This site on an ASCH domain-containing protein from the Terrabacteria group asks a binder to handle two kinds of chemistry at once. One part crowds basic and acidic side chains together, while the other presents isoleucines flanked by histidines and a glutamate. A partner must cover the nonpolar surface without stranding the charged groups nearby.

The target sequence is: MRHYMSLTPEPYEMIKNGDKTIELRLNDEKRSFIRIGDMIEFTHTSNHTNKMEVIVMNLYQYHTFEALYDNLPLDQCGYDKSNIRDASPDDMLKYYSKEQQIIHGVLGIEIKFVREL

The starting design, a 93-residue minibinder, is: NDDPPDGSQMPPAPLVRAIRKRVGRYQRSYAELSKGSSPISRKQMRELKSLVKAAIAIVKRLINKEPGRFNDDQLAQLKELLKQLQELLAKIQ

The predicted pose of the binder on its target:
């Protein structure tokens, strides 16, 4: 199955470069259809002609980002040596409120870059 | 992103479905954690208790402060889900 999602420039480039291999989302209804082996087409939000294809390698469900941050390798989630020391699940609140997290749960989507489209 | 903006009001039918799924996930987590007695299992059970309490508060607010968003069937479903959350909370201690 093929899924369509958007990424802002920084996470987009990090996934393309292999620096980020786990994408973090709410486990809302749309994400609940994702299965291991599915394809995801990411569209760059600032340049809609930039698209890339990745394959889903694994899926990790947690109740909240607090739990996710305790269990997943943060250096695969978009943090690097310059910022991982200060990484906090509160960093995700700019995208997903606590209420949204409680309602939907959260999802780590482990992906492998396949190609630019 | 293709997600709703933070703080957006979710339509009533998808909201009730999401809450139902979350209650089911909490119930399954309780069943799994109840099989263990390790310090990790007890910590995770305390965390689950906190989440169940937060979910109860959310569902009570929807029923008591925002009932006009929901039709009668949806309100009945929310009240049933609240009852399930309260029963679960009672089991956790």
């Amino acid at each position: 199955m093929r899924h369509y999602m958007s990424l802002t420039p920084e996470p987009y480039e990090m996934i393309k470069n292999g620096d980020k291999t786990i994408e973090l989302r709410l486990n809302d209804e749309k994400r609940s259809f994702i299965r291991i082996g599915d394809m995801i087409e990411f569209t760059h939000t600032s340049n809609h002609t930039n698209k890339m294809e990745v394959i889903v390698m694994n899926l990790y469900q947690y109740h909240t980002f607090e739990a996710l941050y305790d269990n997943l390798p943060l250096d695969q989630c978009g943090y690097d040596k310059s910022n991982i020391r200060d990484a906090s699940p509160d960093d995700m609140l700019k995208y997903y409120s606590k209420e949204q997290q409680i309602i939907h749960g959260v999802l780590g989507i482990e992906i492998k870059f396949v190609r630019e489209l | 992103n293709d997600d709703p903006p933070d703080g957006s009001q979710m339509p009533p039918a998808p909201l009730v479905r999401a809450i139902r799924k979350r209650v089911g996930r909490y119930q399954r987590s309780y069943a799994e954690l109840s099989k263990g007695s390790s310090p990790i299992s007890r910590k995770q059970m305390r965390e689950l208790k906190s989440l169940v309490k937060a979910a109860i508060a959310i569902v009570k607010r929807l029923i008591n402060k925002e009932p006009g968003r929901f039709n009668d069937d949806q309100l009945a479903q929310l009240k049933e889900l609240l009852k399930q959350l309260q029963e679960l909370l009672a089991k956790i201690q």

All structures and effects on binding here are a prediction model's plausible guesses, not measurements. The binder meets the target through an N-terminal loop and its first two helices. Each variant is made from, and compared with, the current lead, meaning the best design so far.

## Variant 1: Y26H

Tyr26, in the binder's first helix, rests against target His63. If the binder takes on Y26H, its engagement with the target will likely be severely impaired. The model finds no reliable placement for this variant, so there are no new contacts to read. The smaller, more polar ring may withdraw packing that the starting design depends on.

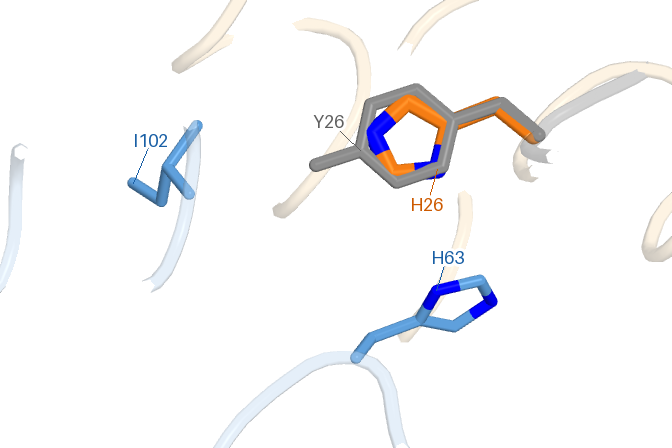
Y26H is laid onto the earlier pose near target His63 and Ile102, with the old side chain gray, the new one orange and target residues blue. Throughout, dashed lines are the polar contacts of just the one model drawn; the discussion ignores those that don't recur across predictions.

## Variant 2: L15K/I19L

In the same helix, binder Leu15 lies against target Ile103, which binder Ile19 only grazes. Our model estimates that L15K/I19L greatly diminishes binding. The resulting pose is uncertain. A lysine charge beside a nonpolar isoleucine is a plausible cause, although the altered branching at position 19 could also contribute.

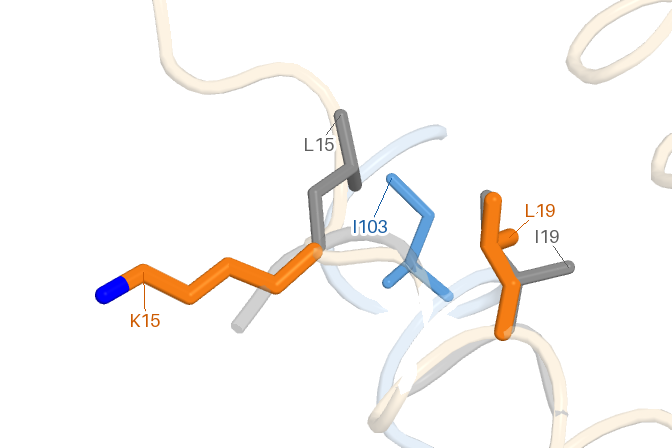
L15K/I19L is superimposed on the earlier pose beside target Ile103.

## Variant 3: D3E

Asp3, in the binder's loop, forms a salt bridge with target Arg31 but sits near the like charge of target Asp28. In the D3E variant, predicted recognition of the target is essentially intact. The longer Glu3 pairs with target Arg25 instead. Binder Asn1 and Pro5 gain contacts with target Tyr95 and Tyr96, respectively, while binder Asp2 approaches the negative target Glu23. Gains and costs seem to cancel, and the starting design remains the current lead.

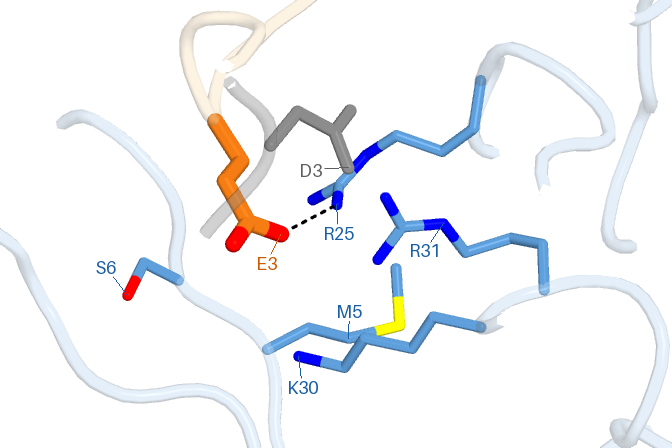
D3E is shown near target Arg25, Lys30 and Arg31, with the old binder laid onto the new pose.

## Variant 4: K21R/R25G

On the binder's first helix, Lys21 brushes target Ser32, and Arg25 brushes target Gln61 and His63. With K21R/R25G, engagement will likely be greatly enhanced, and this variant becomes the current lead.

Binder Arg21 hydrogen-bonds to the backbone of target Asn27, while Gly25 stays marginal to target His63. In the binder's loop, Asp2 gains contacts with target Met5 and Arg31, and Pro4 settles against target Leu26. Binder Arg22 loses its bond to the backbone of target His104. Arginine's broad guanidinium group may reach a backbone carbonyl that lysine misses, but neither substitution is tested alone.

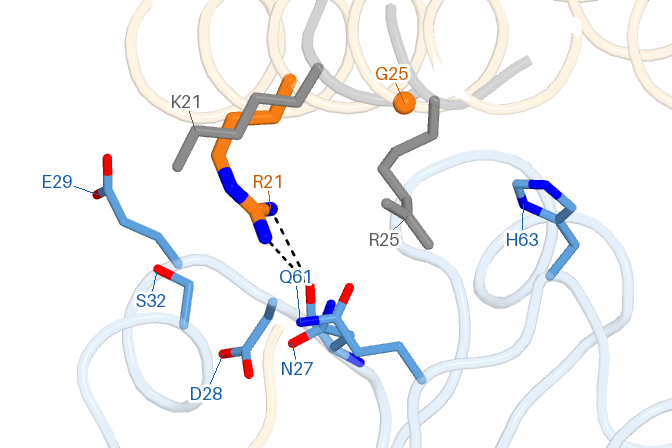
K21R/R25G is shown with target Asn27, Ser32, Gln61 and His63.

## Variant 5: R61N

Arg61, in the binder's second helix, makes a salt bridge with target Glu99. Our model estimates that R61N sharply diminishes binding. Asn61 holds no lasting contact, the pose shifts, and binder Asp2 loses contacts with target Met5, Ser6 and Arg31. A short, neutral amide cannot replace the ion pair, which in this lead may help set the orientation of the whole binder.

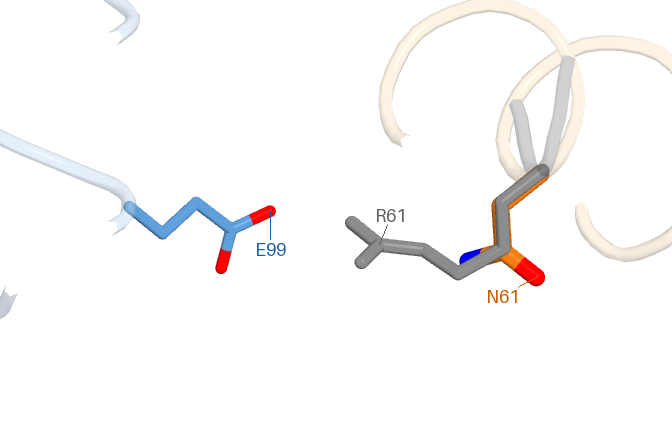
R61N is shown beside target Glu99.

## Variant 6: M10L/R21H

Met10, in the binder's loop, leans on target His104, and binder Arg21 bonds to the backbone of target Asn27. In the M10L/R21H variant, recognition is predicted to be poorer. Both replacements only skim those partners, and binder Asp3 loses its salt bridge with target Arg31. Each new side chain is shorter than the old one, so lost reach at either position could be responsible.

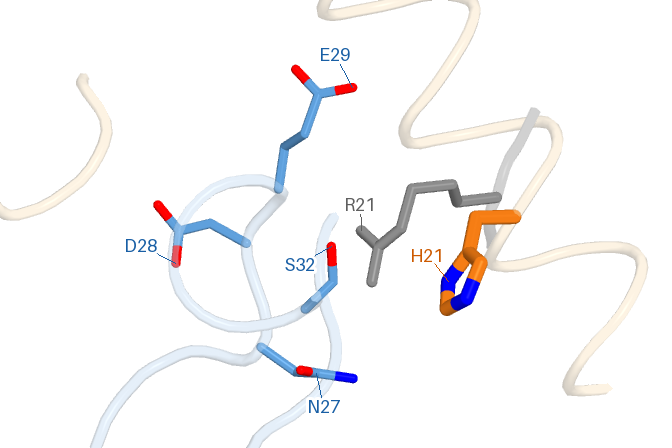
R21H is shown with target Asn27, Asp28, Glu29 and Ser32.

## Variant 7: L51Y/R61M

On the binder's second helix, Leu51 contacts target His63 and Arg61 pairs with target Glu99. If the binder takes on L51Y/R61M, engagement will likely be badly impaired. No dependable pose emerges. Methionine removes the positive charge, as asparagine does in variant 5, making position 61 the likelier culprit, though the tyrosine's effect cannot be separated here.

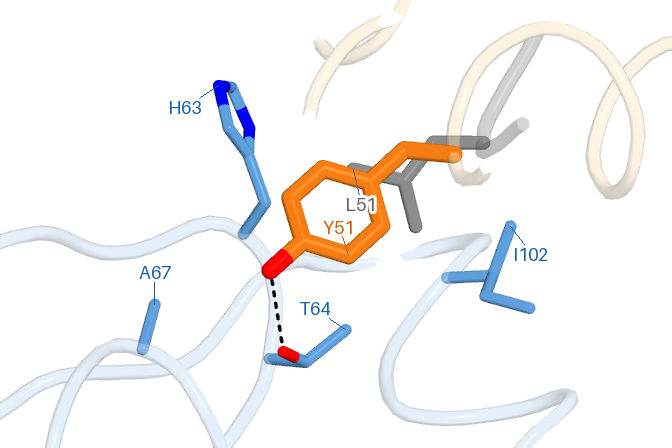
L51Y is shown with target His63, Thr64, Ala67 and Ile102.

## Variant 8: D3W/L15F

In the current lead, binder Asp3 pairs with target Arg25 and Arg31 and both touches and hydrogen-bonds to target Tyr96. Binder Leu15 covers target Ile103. Our model estimates that D3W/L15F strongly diminishes binding.

Phe15 keeps the contact with target Ile103, but Trp3 merely grazes target Thr45, and binder Pro4 comes away from target Leu26 and Asp28. A bulky indole probably fits this charged region poorly and disturbs the loop, although Phe15 may share the blame.

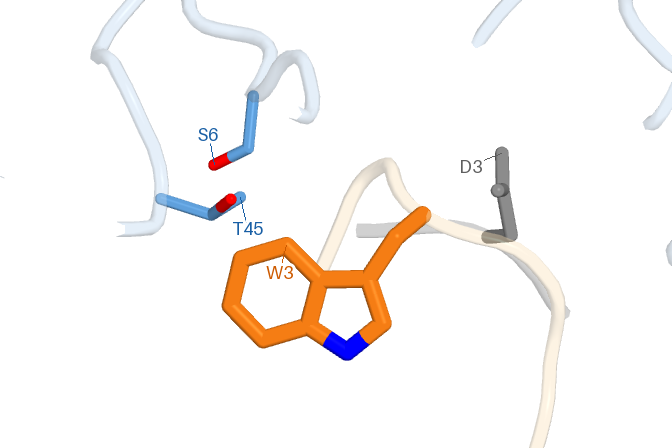
D3W is shown near target Ser6 and Thr45, with the old binder laid onto the new pose.

## Variant 9: D2S/M10N

Binder Asp2 forms salt bridges with target Arg25, Lys30 and Arg31 and also contacts target Met5 and Ser6. Binder Met10 lies against target His104. In the D2S/M10N variant, modelled recognition is poorer.

Ser2 makes only glancing contacts, and Asn10 makes none that persist. The loop rearranges, so that binder Asp3 leaves target Tyr96 and picks up target Lys30, while binder Asp6 nears the like-charged target Asp28. These small polar replacements appear to preserve neither the charge pairing nor the packing.

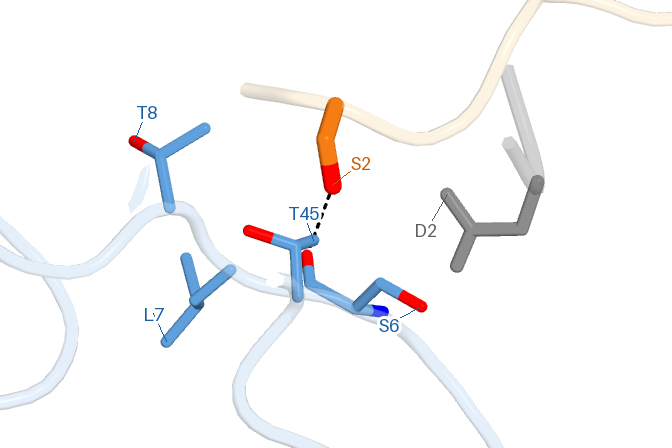
D2S is shown near target Ser6, Leu7 and Thr45, with the old binder laid onto the new pose.

## Variant 10: P5H/I58K

Pro5 in the binder's loop lightly touches target Gln100, and Ile58 in its second helix sits against target Glu99 and Ile102. With P5H/I58K, engagement will likely be severely impaired. The model cannot place this binder with confidence. Lysine might pair with the glutamate, but it also brings charge against the isoleucine, and removing proline may loosen the loop. Either cost could explain the result.

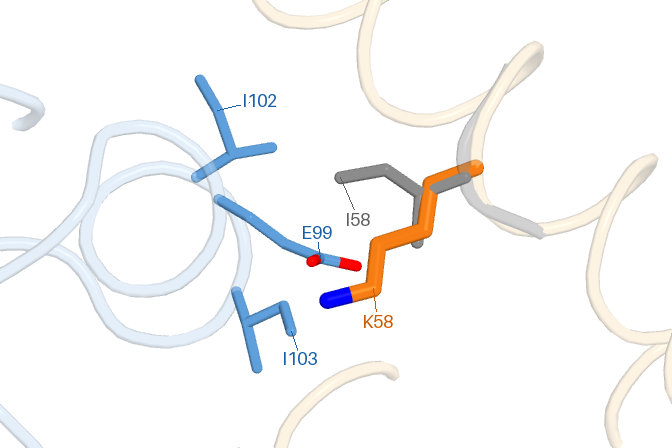
I58K is laid onto the earlier pose near target Glu99, Ile102 and Ile103.

## Variant 11: G7I/G25R

Binder Gly7, in the loop, scarcely reaches target Ile103, and binder Gly25 is similarly marginal to target His63. Our model estimates that G7I/G25R boosts binding, and both substitutions pass into the current lead.

Ile7 nestles against target Glu99, Gln100 and Ile103, whereas the restored binder Arg25 only brushes target Gln61 and His63. Target Ile103 gains binder Ile19 and Ile58 as partners and loses binder Leu15. Binder Arg22 trades bonds to the backbone of target His63 and Gln101 for one to His104. New nonpolar packing by Ile7 is the most apparent explanation, though it is not isolated.

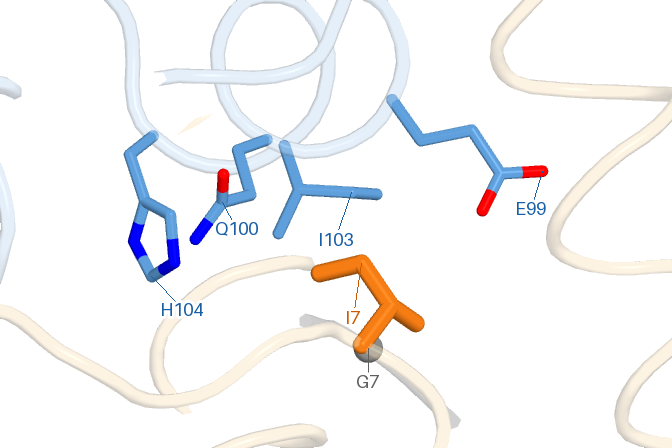
G7I is shown with target Glu99, Gln100, Ile103 and His104.

## Variant 12: R22A

Arg22, in the binder's first helix, hydrogen-bonds to target His63 and the His104 backbone and lies along target Ile103. In the R22A variant, recognition is predicted to be better, making it the current lead.

Ala22 retains the contact with target Ile103. Binder Arg25 now rests against target His63, hydrogen-bonds to it, and gains a bond to the backbone of target Ile102. The two arginines, about a helical turn apart, may have been competing for space. Even a well-connected residue can be worth trimming if a neighbor uses the room better.

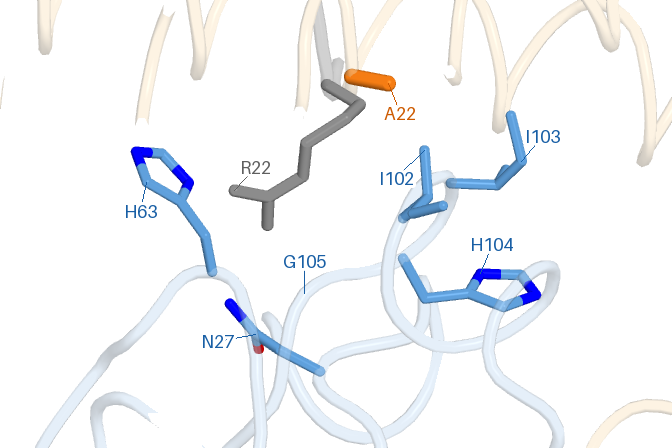
R22A is shown with target His63, Ile102, Ile103 and His104.

## Variant 13: D2Y/L51Y

Binder Asp2 now pairs with target Arg25 and Arg31 and contacts target Met5 and Ser6, while binder Leu51 meets target His63 and Thr64. If the binder takes on D2Y/L51Y, engagement will likely be preserved.

Tyr2 gives up the salt bridges but spreads over target Tyr4, Met5 and Lys30, keeping its backbone bond to target Arg31. Tyr51 adds contact with target Ile102 and a hydrogen bond to Thr64. Aromatic packing may offset the lost charge pairing. The current lead stays as it is.

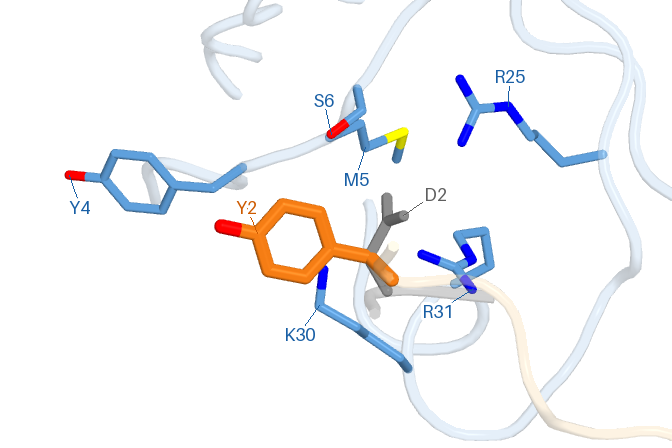
D2Y is shown with target Tyr4, Met5, Arg25, Lys30 and Arg31.

## Variant 14: Y26I/R61P

Binder Tyr26 rests on target His63 and bonds to the backbone of target Ile102, and binder Arg61 pairs with target Glu99. Our model estimates that Y26I/R61P leaves binding about the same, and the pair is not kept.

Ile26 hardly reaches target His63, Pro61 has no stable partner, and binder Leu51 shifts from target Thr64 to Ile102. The contacts do not explain this tolerance, particularly as proline usually strains a helix. Perhaps the interface is now well enough supported elsewhere to absorb losses like those in variants 1 and 5.

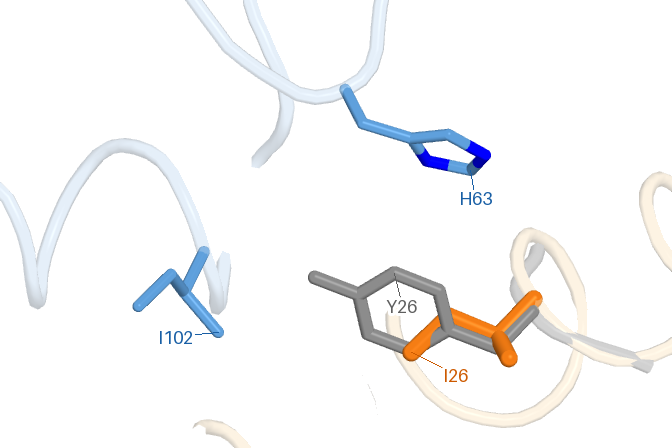
Y26I is shown beside target His63 and Ile102.

## Variant 15: S8G/S34A

Neither Ser8 in the binder's loop nor Ser34 in its first helix makes sustained contact with the target. In the S8G/S34A variant, predicted recognition is intact. The replacements also stay clear of the target, which probably explains the neutral result, and neither is carried forward.

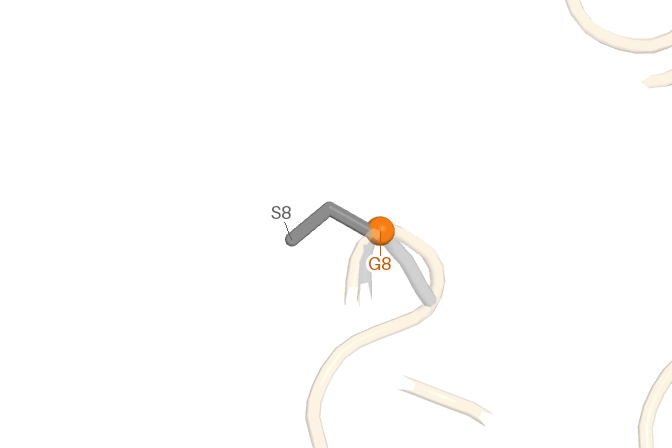
S8G is shown with no target residue close enough to draw.

## Variant 16: D3T/R61K

Binder Asp3 engages target Arg25, Arg31 and Tyr96, while binder Arg61 bridges to target Glu99. With D3T/R61K, engagement will likely be preserved. Thr3 keeps only the packing against target Tyr96, and Lys61 just reaches target Glu99. The lost salt bridges seem dispensable in this background, and compact threonine may fit where tryptophan does not. The current lead is unchanged.

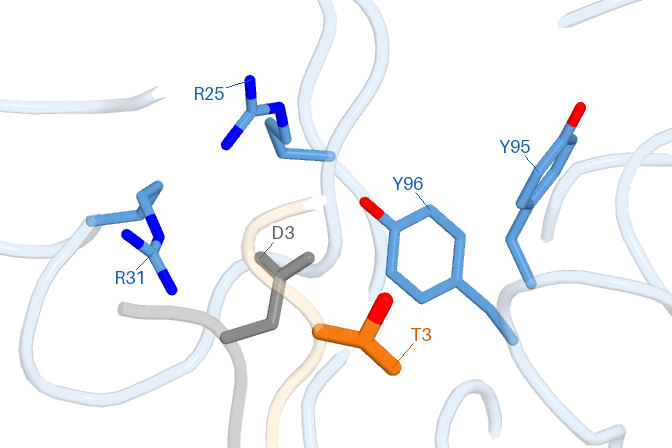
D3T is shown with target Arg25, Arg31, Tyr95 and Tyr96.

## The resulting design

The best design overall is variant 12, which is predicted to bind far better than the start. It carries G7I/K21R/R22A, with position 25 back at its original arginine.

Its sequence is: NDDPPDISQMPPAPLVRAIRRAVGRYQRSYAELSKGSSPISRKQMRELKSLVKAAIAIVKRLINKEPGRFNDDQLAQLKELLKQLQELLAKIQ

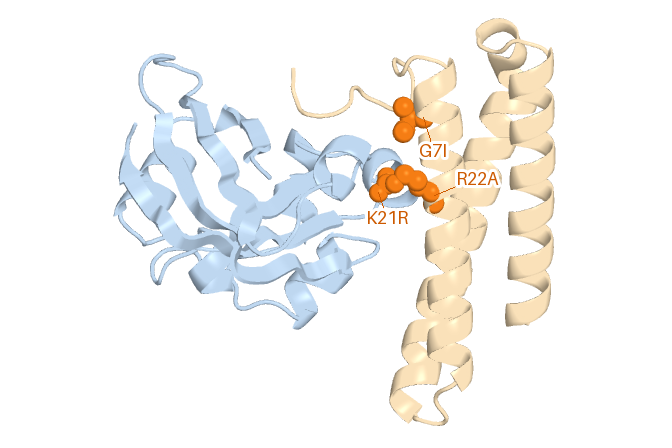
The whole final complex shows the target in pale blue and the binder in pale orange, with side chains that differ from the start as orange spheres.

## What this target wants from a binder

The predictions favor nonpolar cover around target Ile102, Ile103 and His104, supplied by binder Ile7, Met10, Ile19, Ala22, Ala54 and Ile58. Beside that patch they favor long hydrogen-bond donors, with binder Arg21 reaching the backbone of target Asn27 and binder Arg25 reaching target His63 and the backbone from Ile102 to His104. A small residue at binder position 22 appears to make room for the latter.

Against target Arg25 and Arg31, the modelled interface uses binder Asp2 and Asp3, although variants with tyrosine at position 2 or threonine at position 3 hold level with the best design. Binder Tyr26 against target His63 and binder Arg61 against target Glu99 are sensible defaults, since replacing them is predicted to be very costly in earlier leads, even though the best design tolerates other replacements.

The predictions disfavor variants that put lysine at binder position 15 or 58, place tryptophan at position 3, or shorten Met10 and Arg21. Each of these warnings comes from paired substitutions, so it identifies a likely risk without establishing a single cause.